The target is a DUF6314 domain-containing protein from Paracoccus.

Target sequence: MELHDLLTGEWRFGRHASSGERFDGTARFSPMPGGALHYHEQGRITFQNGGSSTFFRDYIYIIRDNLLTVQFQDGRLFHQVALDRHGDEWTGAGHHLCVADDYATTYLIAPGRLRITHDVAGPKKAYRLETEYRCAG

Starting binder sequence: MKKVESVYHVPKEDLEELLKFLIEINSGYYFYVIPSLKNPGTYVVFVSKKKLSKREAIEFLFEEELR

Backbone model:
Amino acid sequence: MELHDLLTGEWRFGRHASSGERFDGTARFSPMPGGALHYHEQGRITFQNGGSSTFFRDYIYIIRDNLLTVQFQDGRLFHQVALDRHGDEWTGAGHHLCVADDYATTYLIAPGRLRITHDVAGPKKAYRLETEYRCAG
Amino acid sequence: MKKVESVYHVPKEDLEELLKFLIEINSGYYFYVIPSLKNPGTYVVFVSKKKLSKREAIEFLFEEELR
């Protein structure tokens, strides 16, 4: 199954930050002209003290062969990852430098399963966000 | 809005915790914290890689709350 088909559709996710925050929500990859996918997620972040906030965010995913390019909505690059196929799973990692911070993004993409991990390392911070997705129905 | 990466809706009492988190995870971003027009006692927080003018931020608030 090709990457575009594996991603397209609706997902439920849980996300955990190394600082203890938890996220729960839904996401959707929707086809766009030219074979790109619009990514929309929405949900709730819960803080350790019990407080919460709702949120949403959007990205554009562009797939060319094994290269996954993720952009902000205005077309600027967020990150880019080359993926390797192993059976029915695609995996890979890439780096995005933002000023002094190194952003490492890792993907696992398989039928009905998606995992995205962000590791951030910089002079003033280090954290990890891990998001697990399952098909929503 | 195209310039805004993410939008958060948060009660006043949870704003400090949200901002601590957003500052921790986002490098080189701008945050715009504006009282909600639609839901008194809550705030809308826009997260953007680009600096927004005060007018732009207010216009985005109207756009968001009229959706």
């Amino acid at each position: 199954m090709e990457l575009h088909d594996l991603l397209t559709g609706e997902w439920r996710f849980g996300r955990h930050a190394s600082s203890g925050e938890r996220f729960d929500g839904t996401a959707r990859f929707s086809p766009m002209p030219g074979g790109a996918l619009h990514y929309h997620e929405q949900g709730r972040i819960t803080f350790q003290n019990g407080g919460s906030s709702t949120f949403f965010r959007d990205y554009i995913y562009i797939i060319r062969d094994n290269l996954l390019t993720v952009q902000f909505q205005d077309g600027r690059l967020f990150h880019q990852v080359a993926l390797d196929r192993h059976g029915d799973e695609w995996t890979g990692a890439g780096h995005h430098l933002c000023v002094a911070d190194d952003y490492a993004t890792t993907y696992l993409i398989a039928p009905g399963r998606l995992r995205i991990t962000h590791d951030v390392a910089g002079p003033k911070k280090a954290y990890r966000l891990e998001t697990e997705y399952r098909c929503a129905g | 809005m195209k310039k805004v990466e993410s939008v958060y809706h948060v009660p006043k009492e949870d704003l400090e915790e949200l901002l601590k988190f957003l500052i921790e995870i986002n490098s080189g971003y701008y945050f715009y914290v504006i009282p909600s027009l639609k839901n008194p006692g809550t705030y809308v927080v826009f997260v953007s890689k680009k600096k927004l003018s005060k007018r732009e931020a207010i216009e985005f608030l109207f756009e968001e709350e009229l959706r």

All structures and outcomes described here are computed predictions, and none has been measured in a laboratory.

## Trial 1: Glu5 and Leu18

With E5K + L18Y, predicted affinity falls sharply relative to the starting design, which remains the parent. In that design, binder Glu5 hydrogen-bonds to target Tyr59 and lies against Phe72, while binder Leu18 rests on target Phe47 and Ser53. The variant cannot be placed reliably on the target. Either the charge reversal or the bulkier ring could be responsible.

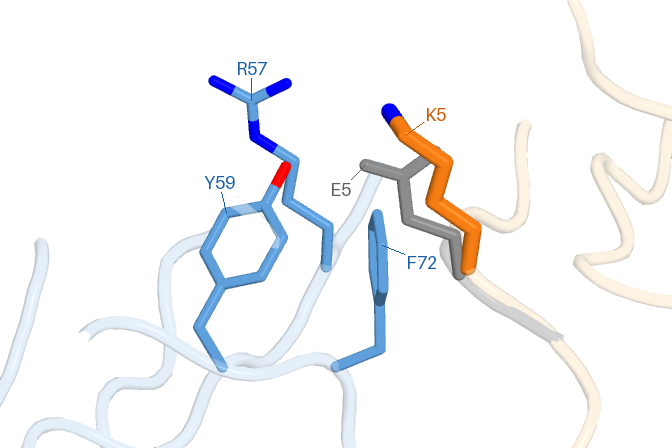
E5K laid onto the parent's pose near target Arg57, Tyr59 and Phe72, with the old side chain gray, the new one orange and target residues blue. The close-ups each come from a single predicted structure, whose polar contacts are dashed; a bond that most other predictions lack is treated as absent in the text.

## Trial 2: Glu5 and Lys50

E5D + K50Y leaves predicted affinity essentially unchanged, and the parent is kept. The binder's shorter Asp5 gives up target Tyr59 but forms a salt bridge with Arg76. Binder Tyr50 removes a positive charge beside that arginine and hydrogen-bonds to target Asp74, and binder Lys49 now also touches the arginine. These gains may offset the lost hydrogen bond.

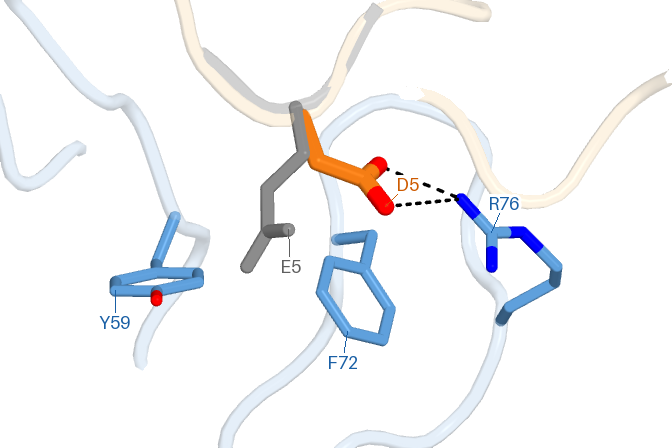
E5D with target Tyr59, Phe72 and Arg76.

## Trial 3: Glu5 and Glu24

E5M + E24D is predicted to diminish binding greatly. Methionine cannot reproduce the carboxylate's hydrogen bond to target Tyr59. Binder Glu24 bonds to target Lys125 through its backbone, which aspartate could also do, although it suits a helix less well. No dependable complex emerges to separate these possible costs.

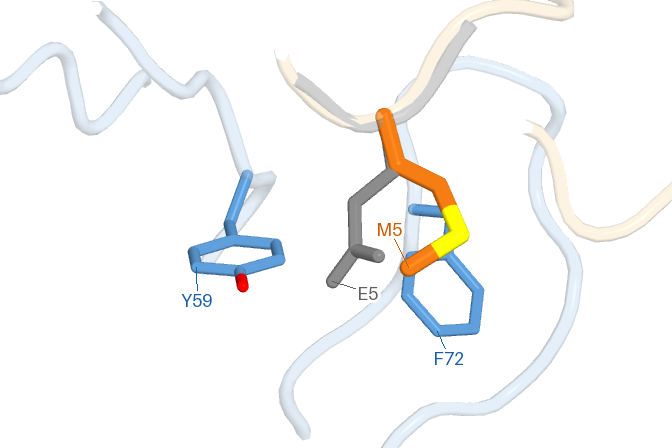
E5M beside target Tyr59 and Phe72.

## Trial 4: Ser6

Predicted affinity is much lower with S6E. The new glutamate keeps serine's contact with target Arg57 and adds a salt bridge to it. Next door, however, binder Glu5 leaves target Tyr59 and pairs with Arg76. The loss of Tyr59 may outweigh both new charge pairs, so an attractive local contact is best judged together with its effect on neighbours.

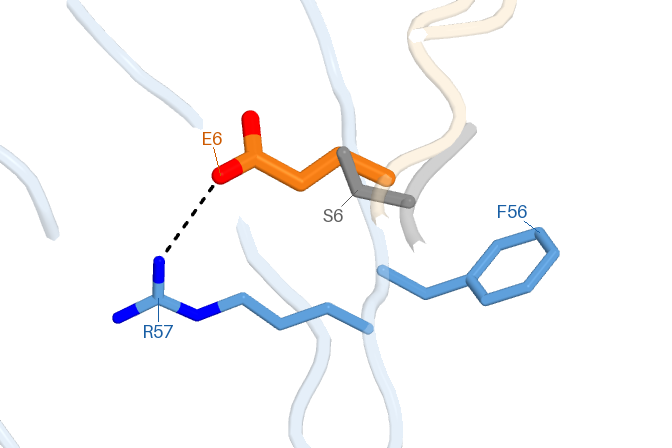
S6E with target Phe56 and Arg57.

## Trial 5: Arg67

R67T makes predicted affinity fall steeply. Arg67, the binder's last residue, lies against target Phe56, whereas threonine makes no lasting contact with the target. A long side chain can cover part of an aromatic ring, and threonine is probably too short to do so from this position.

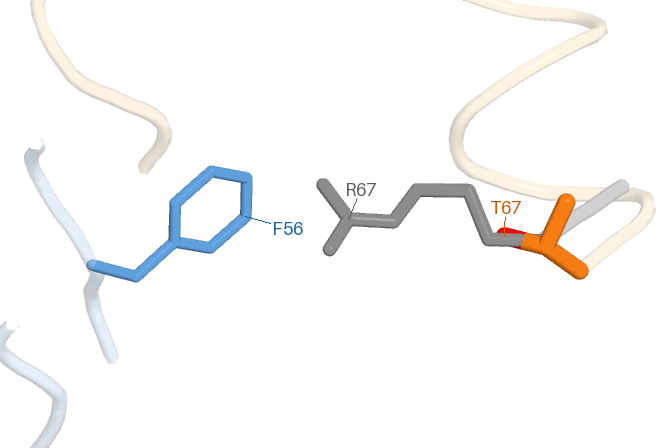
R67T near target Phe56.

## Trial 6: Tyr8 and Asp14

For Y8F + D14Q, predicted affinity is far lower. In the parent, binder Tyr8 sits against target Ile45 and Phe55, and binder Asp14 touches target Gly51 and hydrogen-bonds to the backbone of Ser52. The variant's placement is uncertain. Losing the tyrosine hydroxyl may matter, as may exchanging a short, charged acceptor for a longer, neutral one.

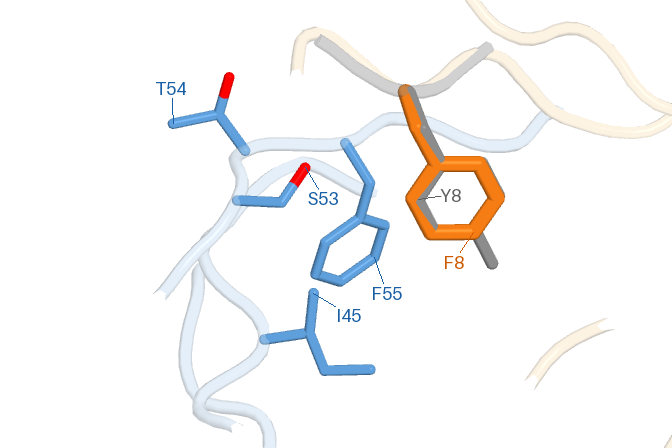
Y8F among target Ile45, Ser53, Thr54 and Phe55.

## Trial 7: Ser6 and Val7

S6W + V7L is predicted to diminish binding severely. Binder Ser6 contacts target Arg57, and binder Val7 both touches target Phe56 and pairs with its backbone, joining the two proteins strand to strand. The variant has no well-defined binding mode. A bulky tryptophan, or the loss of strand-favoring valine, could disturb this pairing.

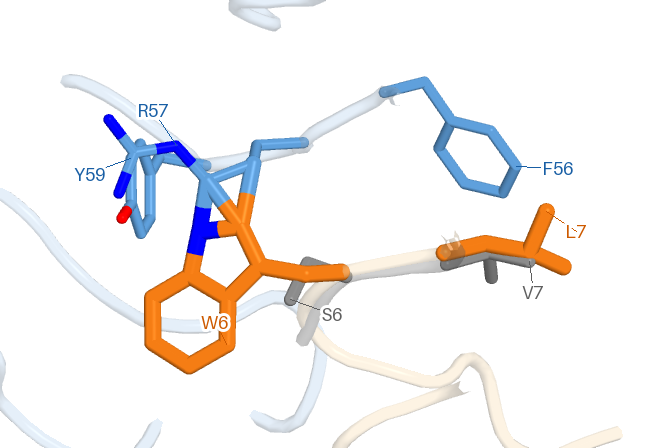
S6W + V7L with target Phe56, Arg57 and Tyr59.

## Trial 8: Ile25

Predicted affinity falls a long way with I25P. Ile25 ends the binder's first helix, where it leans on target Tyr127 and bonds to it through the main chain. Proline lacks an amide hydrogen and restricts the backbone, so it plausibly distorts this turn, although the modelled complex is too uncertain to show it.

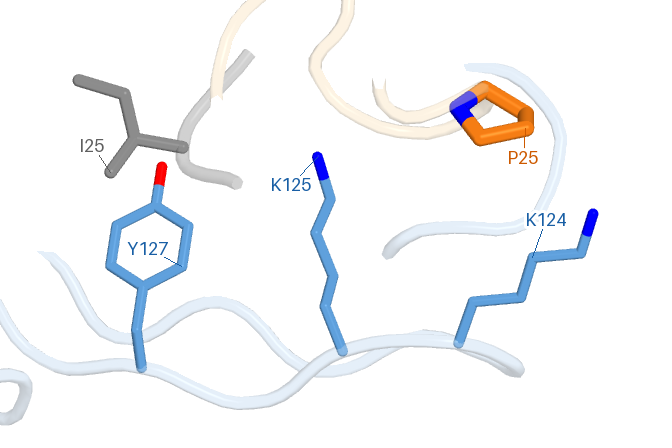
I25P laid onto the parent's pose near target Lys124, Lys125 and Tyr127.

## Trial 9: Asp14 and Phe21

D14E + F21W gives a much lower predicted affinity. Binder Phe21 occupies a largely nonpolar patch formed by target Glu21, Phe23 and Ile45, where tryptophan may be too large. At binder position 14, glutamate keeps the charge but may overshoot the backbone of target Ser52. Without a trustworthy arrangement for the variant, neither replacement can be singled out.

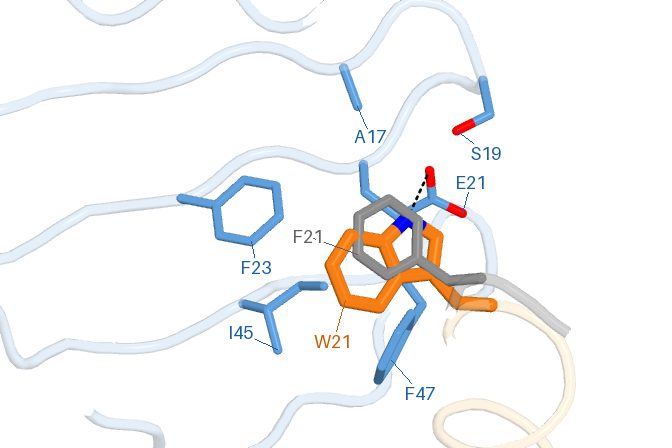
F21W among target Ala17, Ser19, Glu21, Phe23, Ile45 and Phe47.

## Trial 10: Glu5 and Ile25

With E5M + I25V, predicted affinity falls, though less than in trial 3. Binder Val25 preserves isoleucine's interactions with target Tyr127. Binder Met5 still touches target Phe72 but loses Tyr59 altogether, making it the likelier source of the decline, although the smaller valine may contribute.

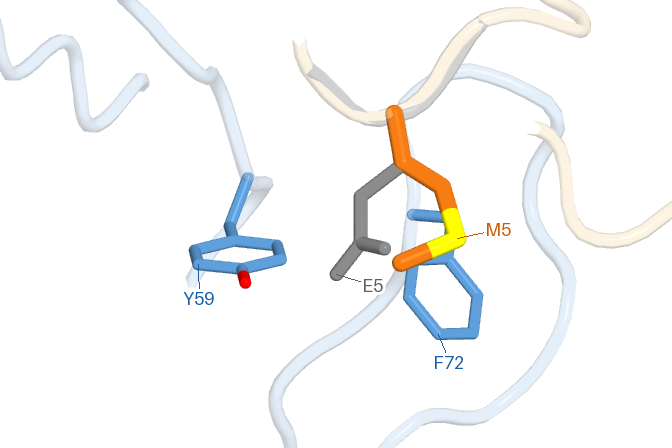
E5M with target Tyr59 and Phe72.

## Trial 11: Val7 and Asp14

V7T + D14I is predicted to diminish binding heavily. Threonine keeps valine's branched shape but brings a hydroxyl to the contact with target Phe56, and isoleucine's side chain cannot hydrogen-bond to target Ser52. Each could mismatch the polarity of its site, but the variant finds no convincing position in which to check this.

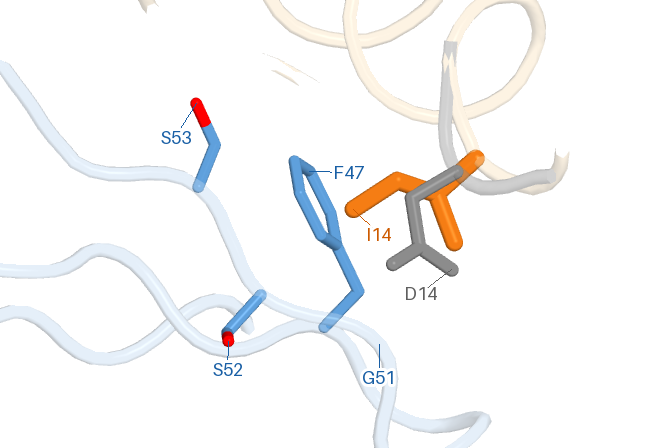
D14I near target Phe47, Gly51, Ser52 and Ser53.

## Trial 12: Val10

Under V10Y, predicted affinity falls sharply. Val10, in the binder's first strand, fits against target Ser53, and with tyrosine the complex becomes poorly defined. The space probably accommodates a compact side chain more readily than a large ring.

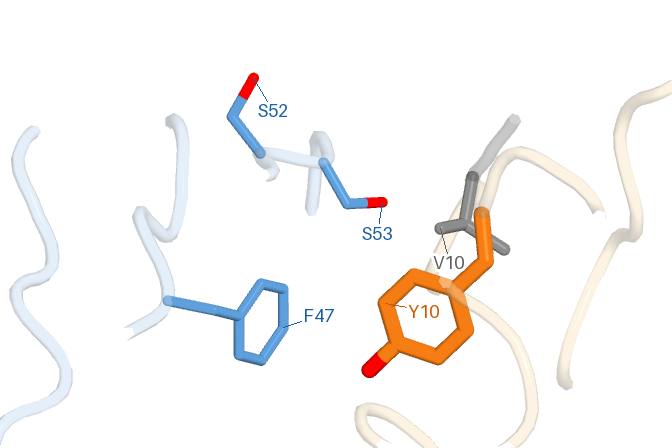
V10Y beside target Phe47, Ser52 and Ser53.

## Trial 13: Leu18

Predicted affinity is far lower with L18I. Binder Leu18 reaches from the first helix to target Phe47 and Ser53, while the isoleucine variant has no reliable fit. Since the two residues share size and nonpolar character, shape seems to matter: branching next to the backbone may suit the contact, or the helix, less well.

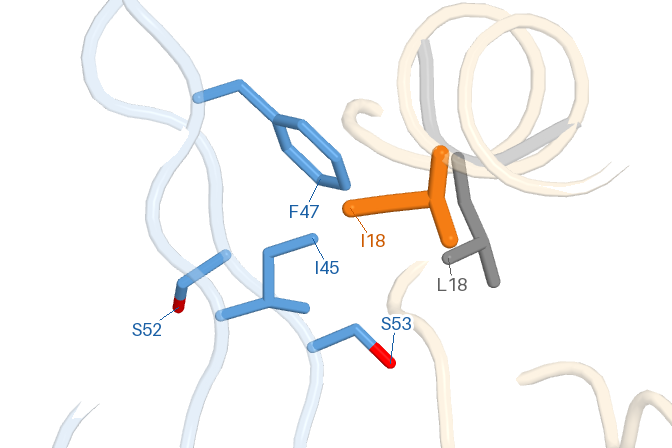
L18I laid onto the parent's pose near target Ile45, Phe47, Ser52 and Ser53.

## Trial 14: Leu18

L18D is predicted to diminish binding greatly. It puts a short, charged group where leucine meets target Phe47, and the binder's position is left unresolved. Burying a carboxylate there is probably costly, and the tyrosine, isoleucine and aspartate variants are all consistent with a preference for leucine's nonpolar shape.

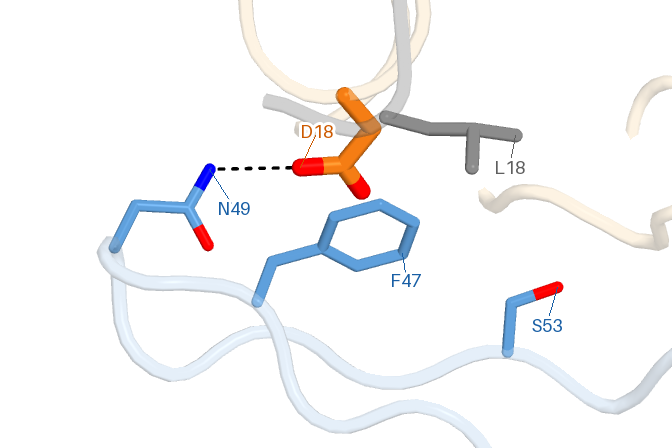
L18D with target Phe47, Asn49 and Ser53.

## Trial 15: Pro11

With P11H, predicted affinity rises, and the variant becomes the parent. Binder Pro11 only grazes target Ser52, and histidine makes no persistent contact. Elsewhere, binder Glu24 comes near the similarly charged target Glu21. The contacts do not explain the gain, which might instead reflect a less constrained backbone at the end of the binder's strand.

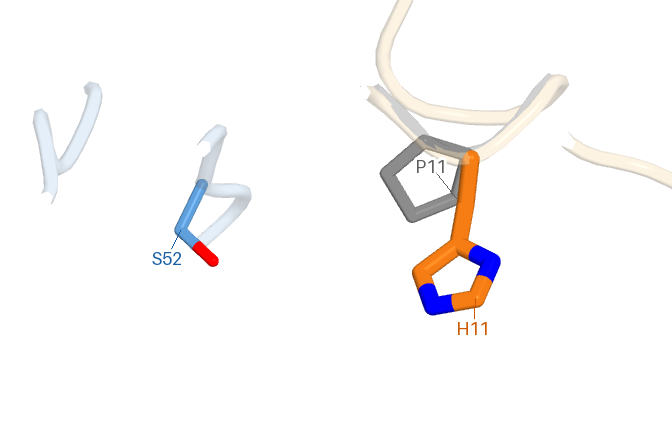
P11H near target Ser52.

## Trial 16: Glu5

On the parent carrying His11, E5D makes predicted affinity fall steeply. Binder Asp5 retains target Phe72 but loses Tyr59 and a backbone hydrogen bond that this parent makes with target Asp58. Binder Lys50 also stops resting against target Arg76. Because the charge is conserved, glutamate's reach appears important. Tyr50 may have compensated in trial 2, although the parents differ.

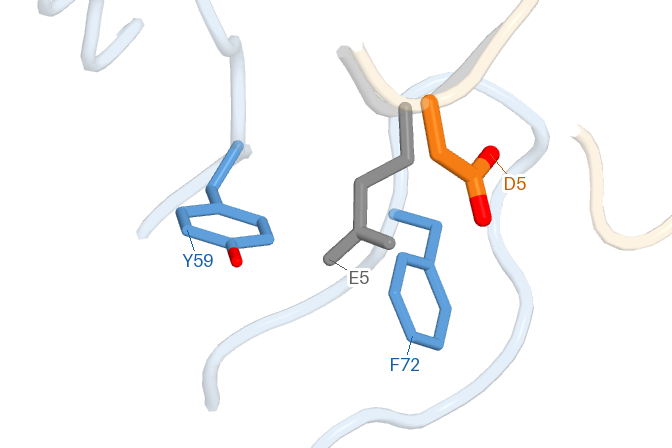
E5D beside target Tyr59 and Phe72.

## Trial 17: Ser6 and Lys49

S6T + K49L is predicted to boost binding, and both replacements are carried forward. Binder Thr6 still contacts target Arg57, and binder Leu49 still contacts target Phe72. Threonine may steady the strand, while leucine may suit the aromatic ring and remove a positive charge near target Arg76, but their contributions cannot be separated.

Binder Lys2 now also touches target Asp74. Binder Glu5 gains a salt bridge with target Arg57 and keeps its hydrogen bond to Tyr59, while giving up close packing with that ring and the backbone bond to Asp58.

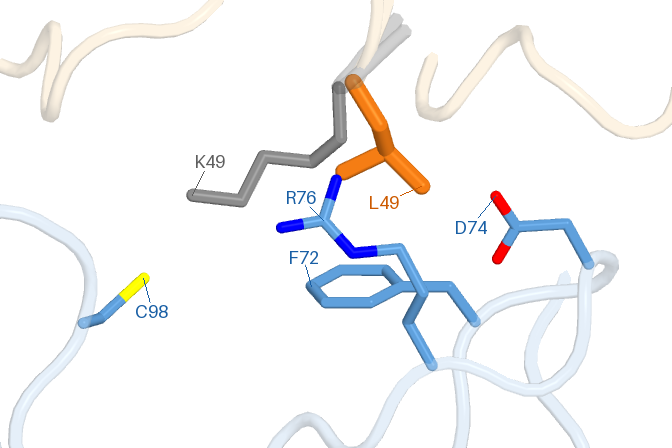
K49L among target Phe72, Asp74, Arg76 and Cys98.

## The final design and the target's preferences

The best design combines S6T + P11H + K49L. Its predicted affinity is far higher than that of the starting design, and its interface is modelled with confidence.

Final binder sequence: MKKVETVYHVHKEDLEELLKFLIEINSGYYFYVIPSLKNPGTYVVFVSLKKLSKREAIEFLFEEELR

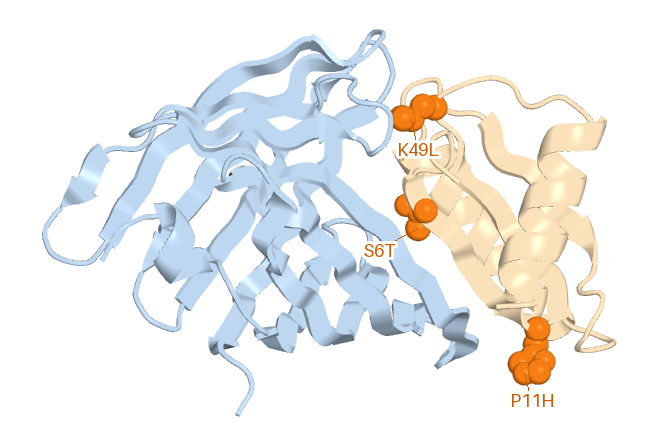
The final complex, with the target pale blue, the binder pale orange and the side chains of S6T + P11H + K49L as orange spheres.

The predictions favor a binder strand whose Val7 and His9 pair with the backbone of target Phe56 and Thr54. Along it, they favor a glutamate at position 5 long enough to reach target Tyr59, tyrosine at 8 against target Ile45 and Phe55, and a compact valine at 10. In the binder's first helix, the favored residues are Asp14 for the backbone of target Ser52, Leu18 for target Phe47, Phe21 for the patch around target Phe23, and Ile25 for target Tyr127. The side-chain preferences at 7, 8, 14 and 21 are less certain, since they rest on paired replacements.

Around this core, the predictions favor histidine over proline at binder position 11, and threonine at 6 together with leucine at 49. They disfavor shortening Glu5 alone, glutamate at 6, a large ring at 10, altered branching or charge at 18, and proline at 25. Threonine at 67 is also disfavored in the starting design, although Arg67 lies outside the final interface.